# Interface mutations in a minibinder against an ANTAR domain-containing protein

A phenylalanine, flanked by aliphatic and acidic side chains, marked the largely helical site on the target, an ANTAR domain-containing protein from Mycobacteriaceae. All structures and binding effects described here were computed, and none was tested experimentally.

Target sequence: MAFGRPSALTRGSYRDGRRTLCAAEGVLAALQHCSLDDAFLDIIGTARRHNVAPLRLATALVSRVQGDPDQESDEAVTIAIDEAWGPLLTNSTQRAAAEARS

Starting binder, 81 residues: SPEETYAAFVKFMEKYIALYLAADEEGQKKVAKDFFFAFMRLADGEDKEVVRKIVQEQIEKYKGNPKALKLLKEVEFLIIP

Modelled complex:
Amino acid sequence: MAFGRPSALTRGSYRDGRRTLCAAEGVLAALQHCSLDDAFLDIIGTARRHNVAPLRLATALVSRVQGDPDQESDEAVTIAIDEAWGPLLTNSTQRAAAEARS
Amino acid sequence: SPEETYAAFVKFMEKYIALYLAADEEGQKKVAKDFFFAFMRLADGEDKEVVRKIVQEQIEKYKGNPKALKLLKEVEFLIIP
């Protein structure tokens, strides 16, 4: 039962990582109209192809969609988002701009 | 203890690899996601280098199995890189 009781000093890292990945998978599921499981595996697979940390990729994706300044300094993360999901993110931005004009 | 931690990780990983290899493509998606989240929980609070070494030993063990290797390499990047 030793693994069922994580240390109090490190408890937050599991919850923070889970929240980040869940938020990113929700973003992709909404944009791609795919299952949450497909979105999660897309994030992991994209991270592996570009040799970037999955949690950094998920954080950067969520920040990008929210319009927040990207604090990620790793160019590989930015490239990964653009190559994997750039058209989806661009279409979402174009739709919002078109709606604001009407 | 370190020895008990190691044995528990190996047993956990071998269980999920077996489930993954036995499942069809749709089931593999669910097993992989369950494995990744359970691994994150199990690794929480553990020495990062100990966990990385255990994962790399499993990667070497399954080097001849592309499906198992894909799963293991993805979990390595999820927590450790």

In the starting model, binder helix 2 laid Phe36 and Phe37 against that phenylalanine, target Phe40, while helix 4 met target Ile44, Arg48 and Pro54. Each candidate carried mutations in the binder and was compared with the parent sequence, the best design up to that point.

## 1. Lys73Gln and Glu74Lys

The Lys73Gln/Glu74Lys candidate, modelled with the target, was seemingly a weaker binder. On the parent's helix 4, Lys73 lay against the like-charged target Arg48, and Glu74 touched target Ile44. The candidate could not be placed reliably. Charge reversal at position 74 may have outweighed any relief of repulsion at 73, but the mutations were not separated.

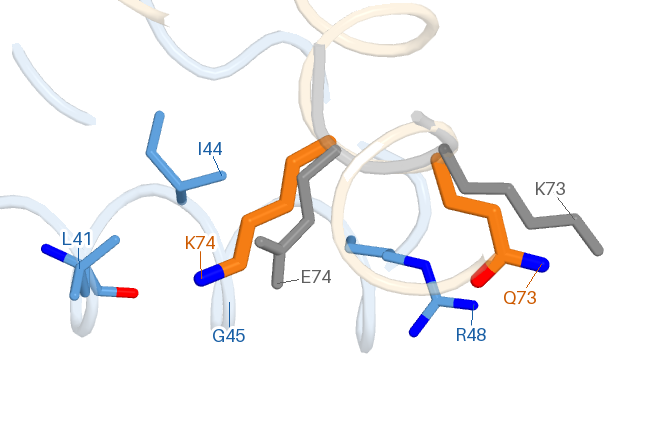
Lys73Gln and Glu74Lys laid onto the parent's pose near target Leu41, Ile44 and Arg48, with old side chains gray, new ones orange and target residues blue. Each close-up shows one of several predicted models, with close polar atoms joined by dashes; some don't hold up in repeat predictions, and the text doesn't count them.

## 2. Phe9Leu and Lys30Tyr

In the predictions, Phe9Leu with Lys30Tyr appeared to compromise binding. Binder Phe9, in helix 1, had no consistent target contact, and Lys30, in helix 2, only grazed target Asp37. No dependable binding mode emerged, a loss these sparse contacts did not explain.

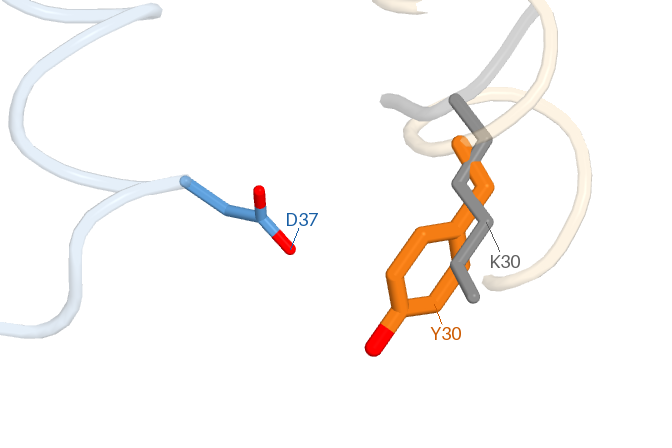
Lys30Tyr beside target Asp37.

## 3. Leu42Met

Once Leu42Met was introduced, the predicted interaction persisted essentially unaltered. Neither side chain at this helix 2 position engaged the target steadily, and binder Lys29 lost its packing against target Asp38 at no evident cost. The parent sequence was retained.

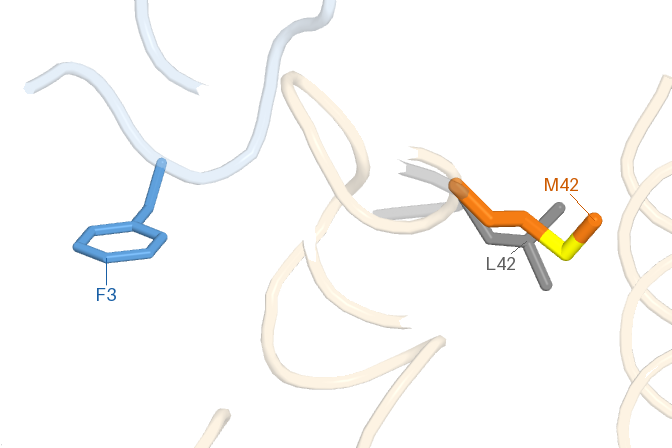
Leu42Met with target Phe3.

## 4. Thr5Met

The modelled Thr5Met candidate seemed no different as a binder. Neither threonine nor methionine made lasting target contact from helix 1. Binder Lys29 and Lys33 lost packing against target Asp38 and Asp37, respectively, and the mutation was not kept.

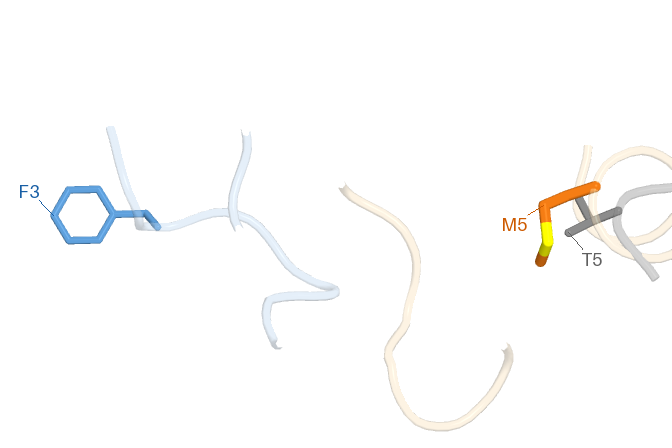
Thr5Met with target Phe3.

## 5. Phe37Tyr

By computation, Phe37Tyr appeared to boost binding. On helix 2, the phenylalanine had rested against target Arg18 and Phe40. Tyrosine kept those contacts, reached target Leu21 and Cys22, and hydrogen-bonded to target Glu25. The binder also shifted, bringing its Phe36 onto target Leu21 and Pro54.

An uncharged side chain with a polar tip plausibly suited this patch, where a carboxylate bordered nonpolar surface. Tyr37 was carried forward.

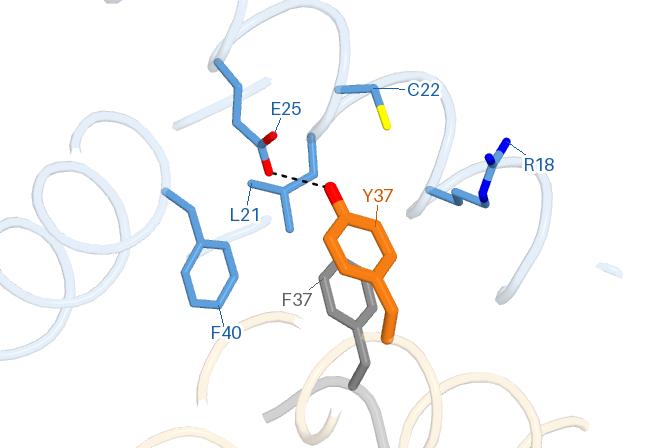
Phe37Tyr among target Arg18, Leu21, Cys22, Glu25 and Phe40.

## 6. Glu46Gln and Phe77Leu

With Glu46Gln and Phe77Leu in place, the predicted interaction strengthened. In a binder loop, Glu46 had shared a backbone-to-backbone hydrogen bond with target Leu9, whereas Gln46 made no persistent contact. On helix 4, Leu77 kept the phenylalanine's contacts with target Arg48 and Pro54 and exchanged target Asn51 for Ala47. Binder Lys73 also no longer held its charge near target Arg48.

The smaller leucine may have fitted the target helix better, although this candidate could not apportion the gain. Both mutations entered the parent sequence.

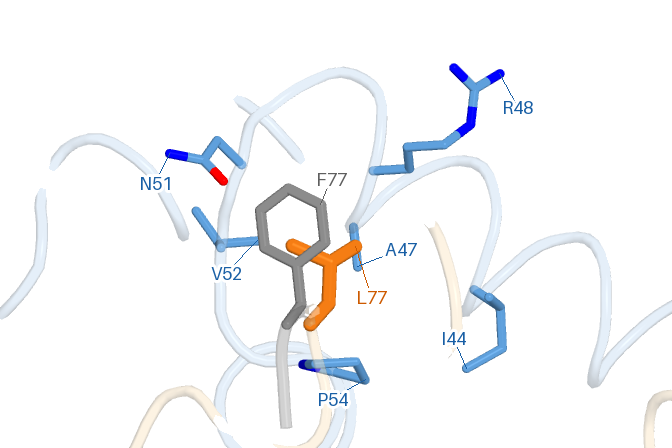
Phe77Leu, with the earlier binder laid onto the new pose, near target Ala47, Arg48, Asn51 and Pro54.

## 7. Tyr37Arg

The Tyr37Arg candidate, modelled in the complex, was seemingly a far weaker binder. Tyrosine had lain against target Arg18, Leu21 and Phe40 while hydrogen-bonding to target Glu25; with arginine, the binder's placement became uncertain. Although arginine can pair with glutamate, its charge was probably unwelcome beside target Arg18 and the nonpolar surface.

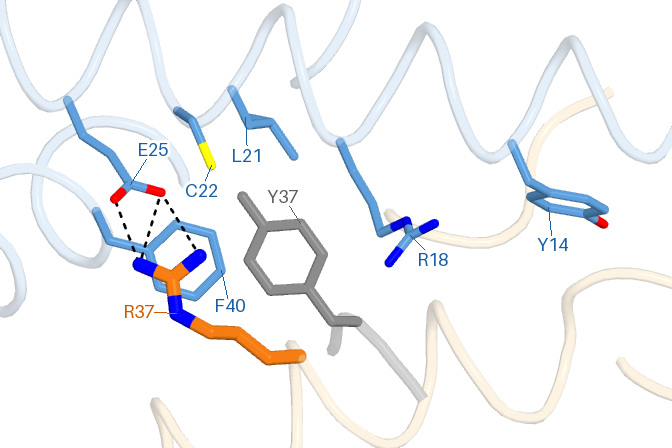
Tyr37Arg with target Arg18, Leu21, Glu25 and Phe40.

## 8. Asp44Met and Pro81Val

Asp44Met with Pro81Val appeared to compromise predicted binding. Binder loop residue 44 touched target Tyr14 before and after. The terminal proline had brushed target Ala53 and Arg56, valine brushed target Ala53 and Leu55, and the binder moved on the target. Losing either a polar loop residue or proline's rigidity could have mattered, but the contacts identified no cause.

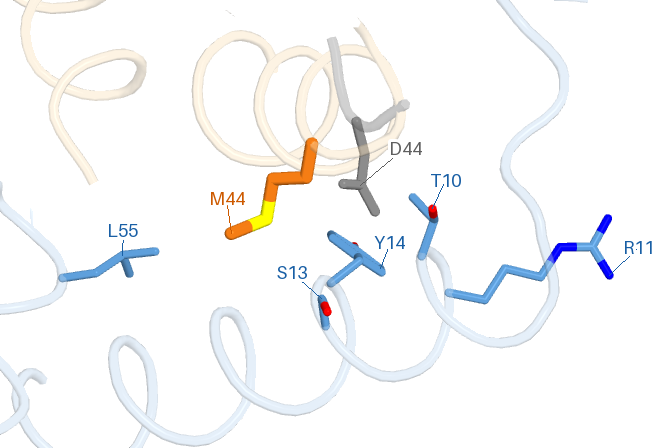
Asp44Met near target Arg11, Ser13 and Tyr14.

## 9. Tyr37Ser

Once Tyr37Ser was introduced, the computed interaction weakened sharply, and no reliable complex was obtained. Serine retained a hydroxyl but was presumably too short to reach target Glu25 or to cover target Arg18 and Leu21 as tyrosine had.

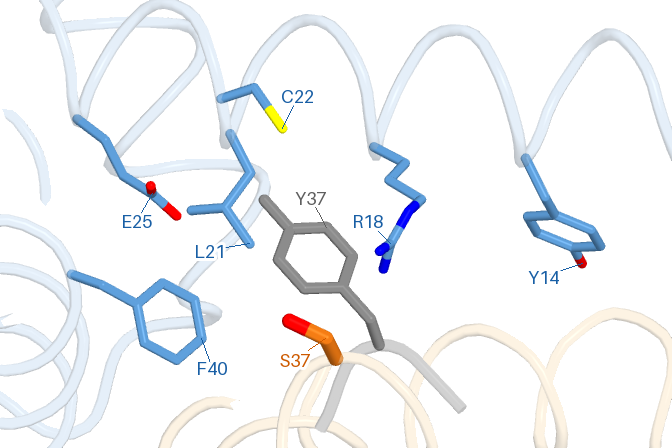
Tyr37Ser with target Arg18, Leu21, Glu25 and Phe40.

## 10. Lys33Arg

The Lys33Arg candidate was seemingly a stronger binder in the model. On helix 2, lysine had formed salt bridges with target Glu25 and Asp37 and touched target Phe40. Arginine kept the bridge to Glu25 alone but lay across target Leu36, Asp37 and Phe40. Nearby, binder Tyr37 left target Phe40 and gained a hydrogen bond to the backbone of target Cys22.

The broad, flat guanidinium group may have combined charge pairing with fuller packing. Arg33 was carried forward.

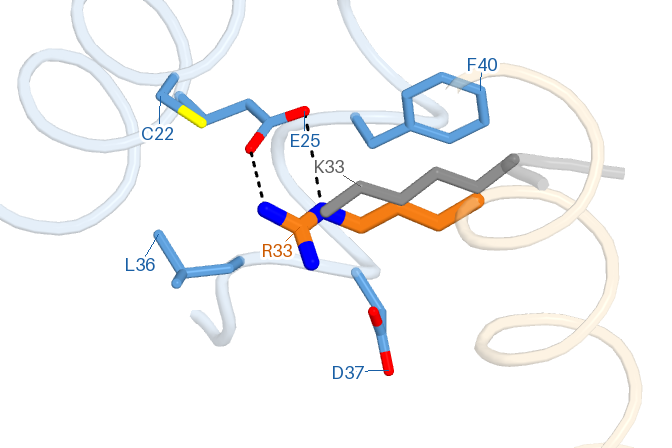
Lys33Arg among target Glu25, Leu36, Asp37 and Phe40.

## 11. Gln46Glu and Ile79Phe

According to the predictions, Gln46Glu with Ile79Phe appeared to boost binding. Binder residue 46 only skimmed target Leu9 in either form. On helix 4, Ile79 had lacked a steady partner, whereas Phe79 settled against that leucine, suggesting that the larger ring could reach the target loop. Binder Ile80 gained contact with target Asn51, and binder Leu77 traded target Ala47 for Ile44. Both mutations were kept.

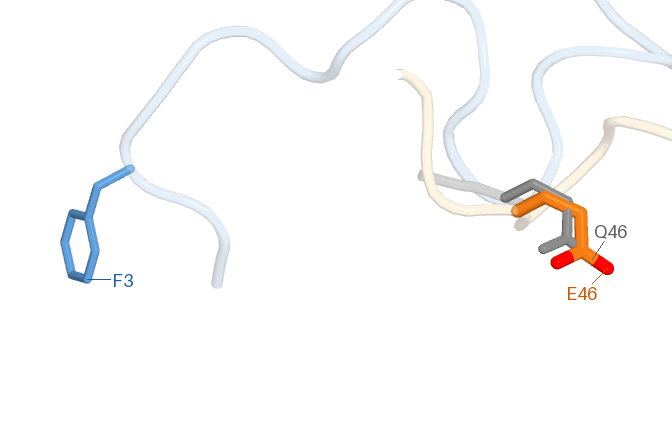
Gln46Glu with target Phe3.

## 12. Tyr37Gln

After Tyr37Gln, the predicted interaction remained about the same. Glutamine made only glancing contact with target Arg18, Leu21, Cys22 and Glu25, without tyrosine's hydrogen bonds, while binder Arg33 gained a salt bridge to target Asp37.

That bridge may have compensated, and glutamine, like tyrosine, is uncharged, polar and longer than serine. An aromatic ring thus seemed dispensable in this background, though Tyr37 stayed in the parent sequence.

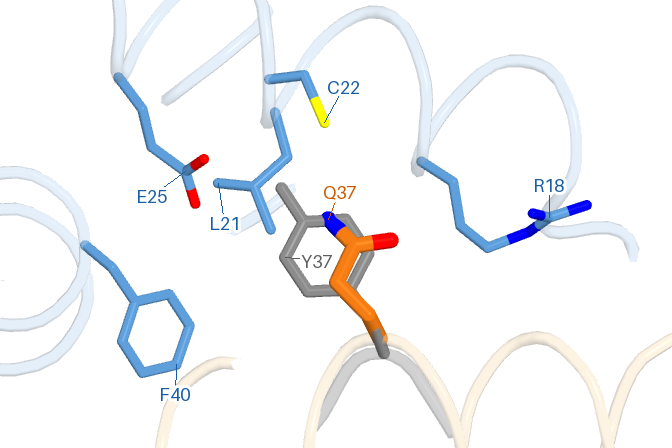
Tyr37Gln among target Arg18, Leu21, Cys22 and Glu25.

## 13. Arg41Lys

The Arg41Lys candidate, modelled with the target, seemed no different as a binder. Both side chains leaned on target Tyr14 from helix 2, so that contact apparently did not require a guanidinium group. Arginine was retained.

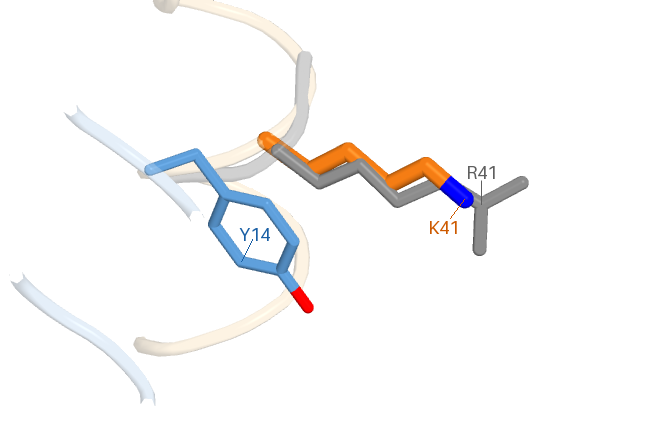
Arg41Lys beside target Tyr14.

## 14. Glu46Gln

Glu46Gln alone appeared neutral for computed binding. Either loop residue made only marginal contact with target Leu9, and Glu46 stayed. This indifference pointed to Ile79Phe as the source of the gain in candidate 11 and, less directly, to Phe77Leu in candidate 6.

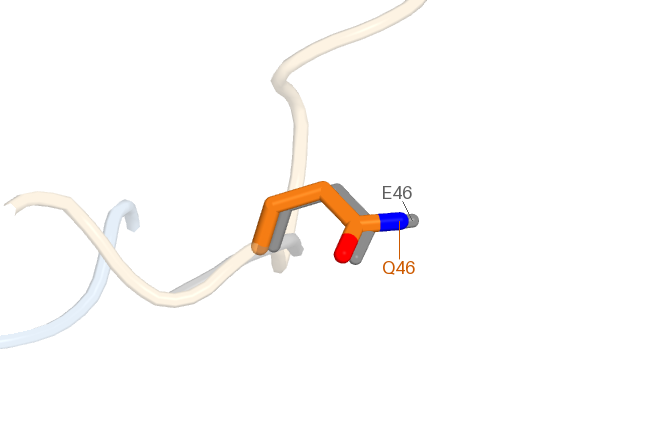
Glu46Gln, with no target residue near enough to draw.

## 15. Asp44Glu

Once Asp44Glu was introduced, the modelled interaction was much as before. The binder's aspartate had hydrogen-bonded to the target backbone at Gly12, Ser13 and Tyr14, and to the Ser13 side chain. Glutamate preserved the backbone bonds to Gly12 and Ser13 and still touched Tyr14. The longer carboxylate apparently served similarly, but it was not adopted.

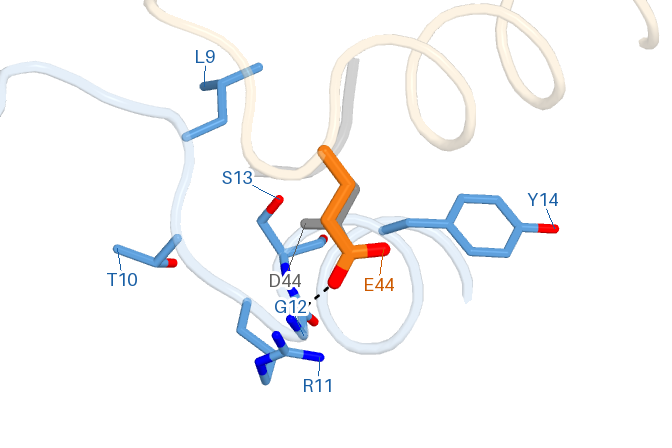
Asp44Glu near target Gly12, Ser13 and Tyr14.

## 16. Asp34Thr

The Asp34Thr candidate seemed comparable to its parent in predicted binding. Neither residue at this helix 2 position contacted the target consistently. Binder Lys30 gained a salt bridge with target Asp37, while binder Leu77 lost contact with target Ile44. The parent sequence stood.

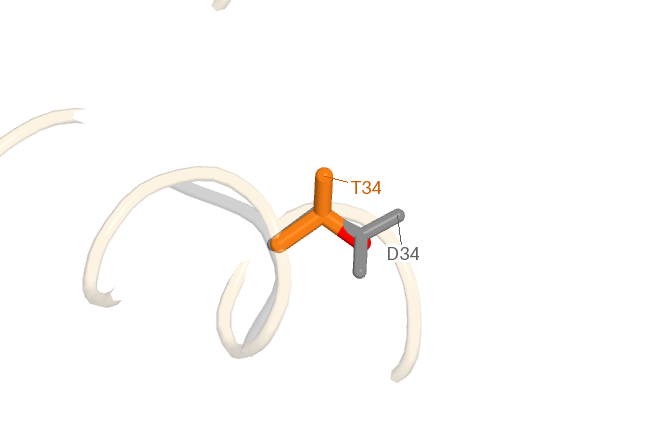
Asp34Thr, with no target residue close enough to show.

## 17. Ala43Ser

In the predictions, Ala43Ser appeared to be neutral. At the end of binder helix 2, alanine had grazed target Leu9, whereas serine rested against target Phe3. The new contact brought no evident advantage, and alanine remained.

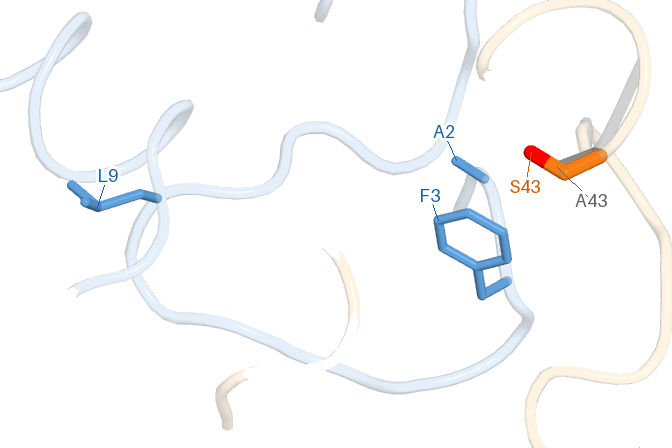
Ala43Ser with target Ala2, Phe3 and Leu9.

## Final design and the target's preferences

Candidate 11 was the best overall and was predicted to bind far better than the starting design, from which it differed by Lys33Arg, Phe37Tyr, Phe77Leu and Ile79Phe.

Final sequence: SPEETYAAFVKFMEKYIALYLAADEEGQKKVARDFFYAFMRLADGEDKEVVRKIVQEQIEKYKGNPKALKLLKEVELLFIP

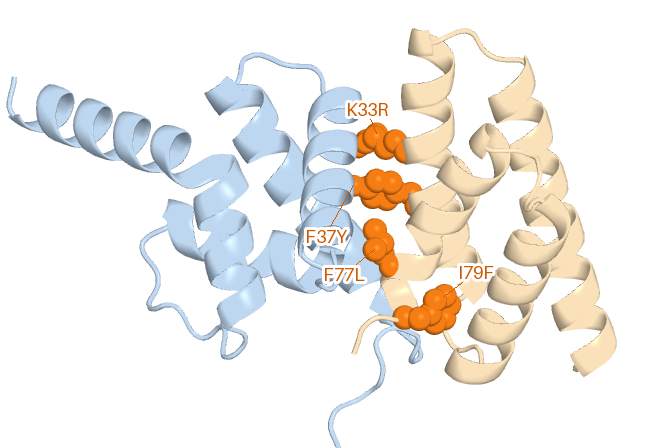
The final complex, with the target pale blue, the binder pale orange and side chains that differ from the start as orange spheres.

On binder helix 2, the predictions favored arginine at 33, paired with target Glu25, and a long, uncharged, polar side chain at 37, where tyrosine made the fullest contacts and glutamine was tolerated. Binder Lys29 paired with target Asp38, while Phe36 and Met40 covered target Tyr14, Leu21, Phe40, Ile44 and Leu55, although these binder positions were never varied. At binder position 44, either acidic residue hydrogen-bonded to the target backbone. On helix 4, the predictions favored leucine at 77, against target Ile44, Arg48 and Pro54, and phenylalanine at 79, against target Leu9, both inferred from paired mutations.

The models most strongly disfavored arginine or serine at binder position 37. They also disfavored the pairs Lys73Gln/Glu74Lys, Phe9Leu/Lys30Tyr and Asp44Met/Pro81Val, in which the responsible mutation remained unresolved.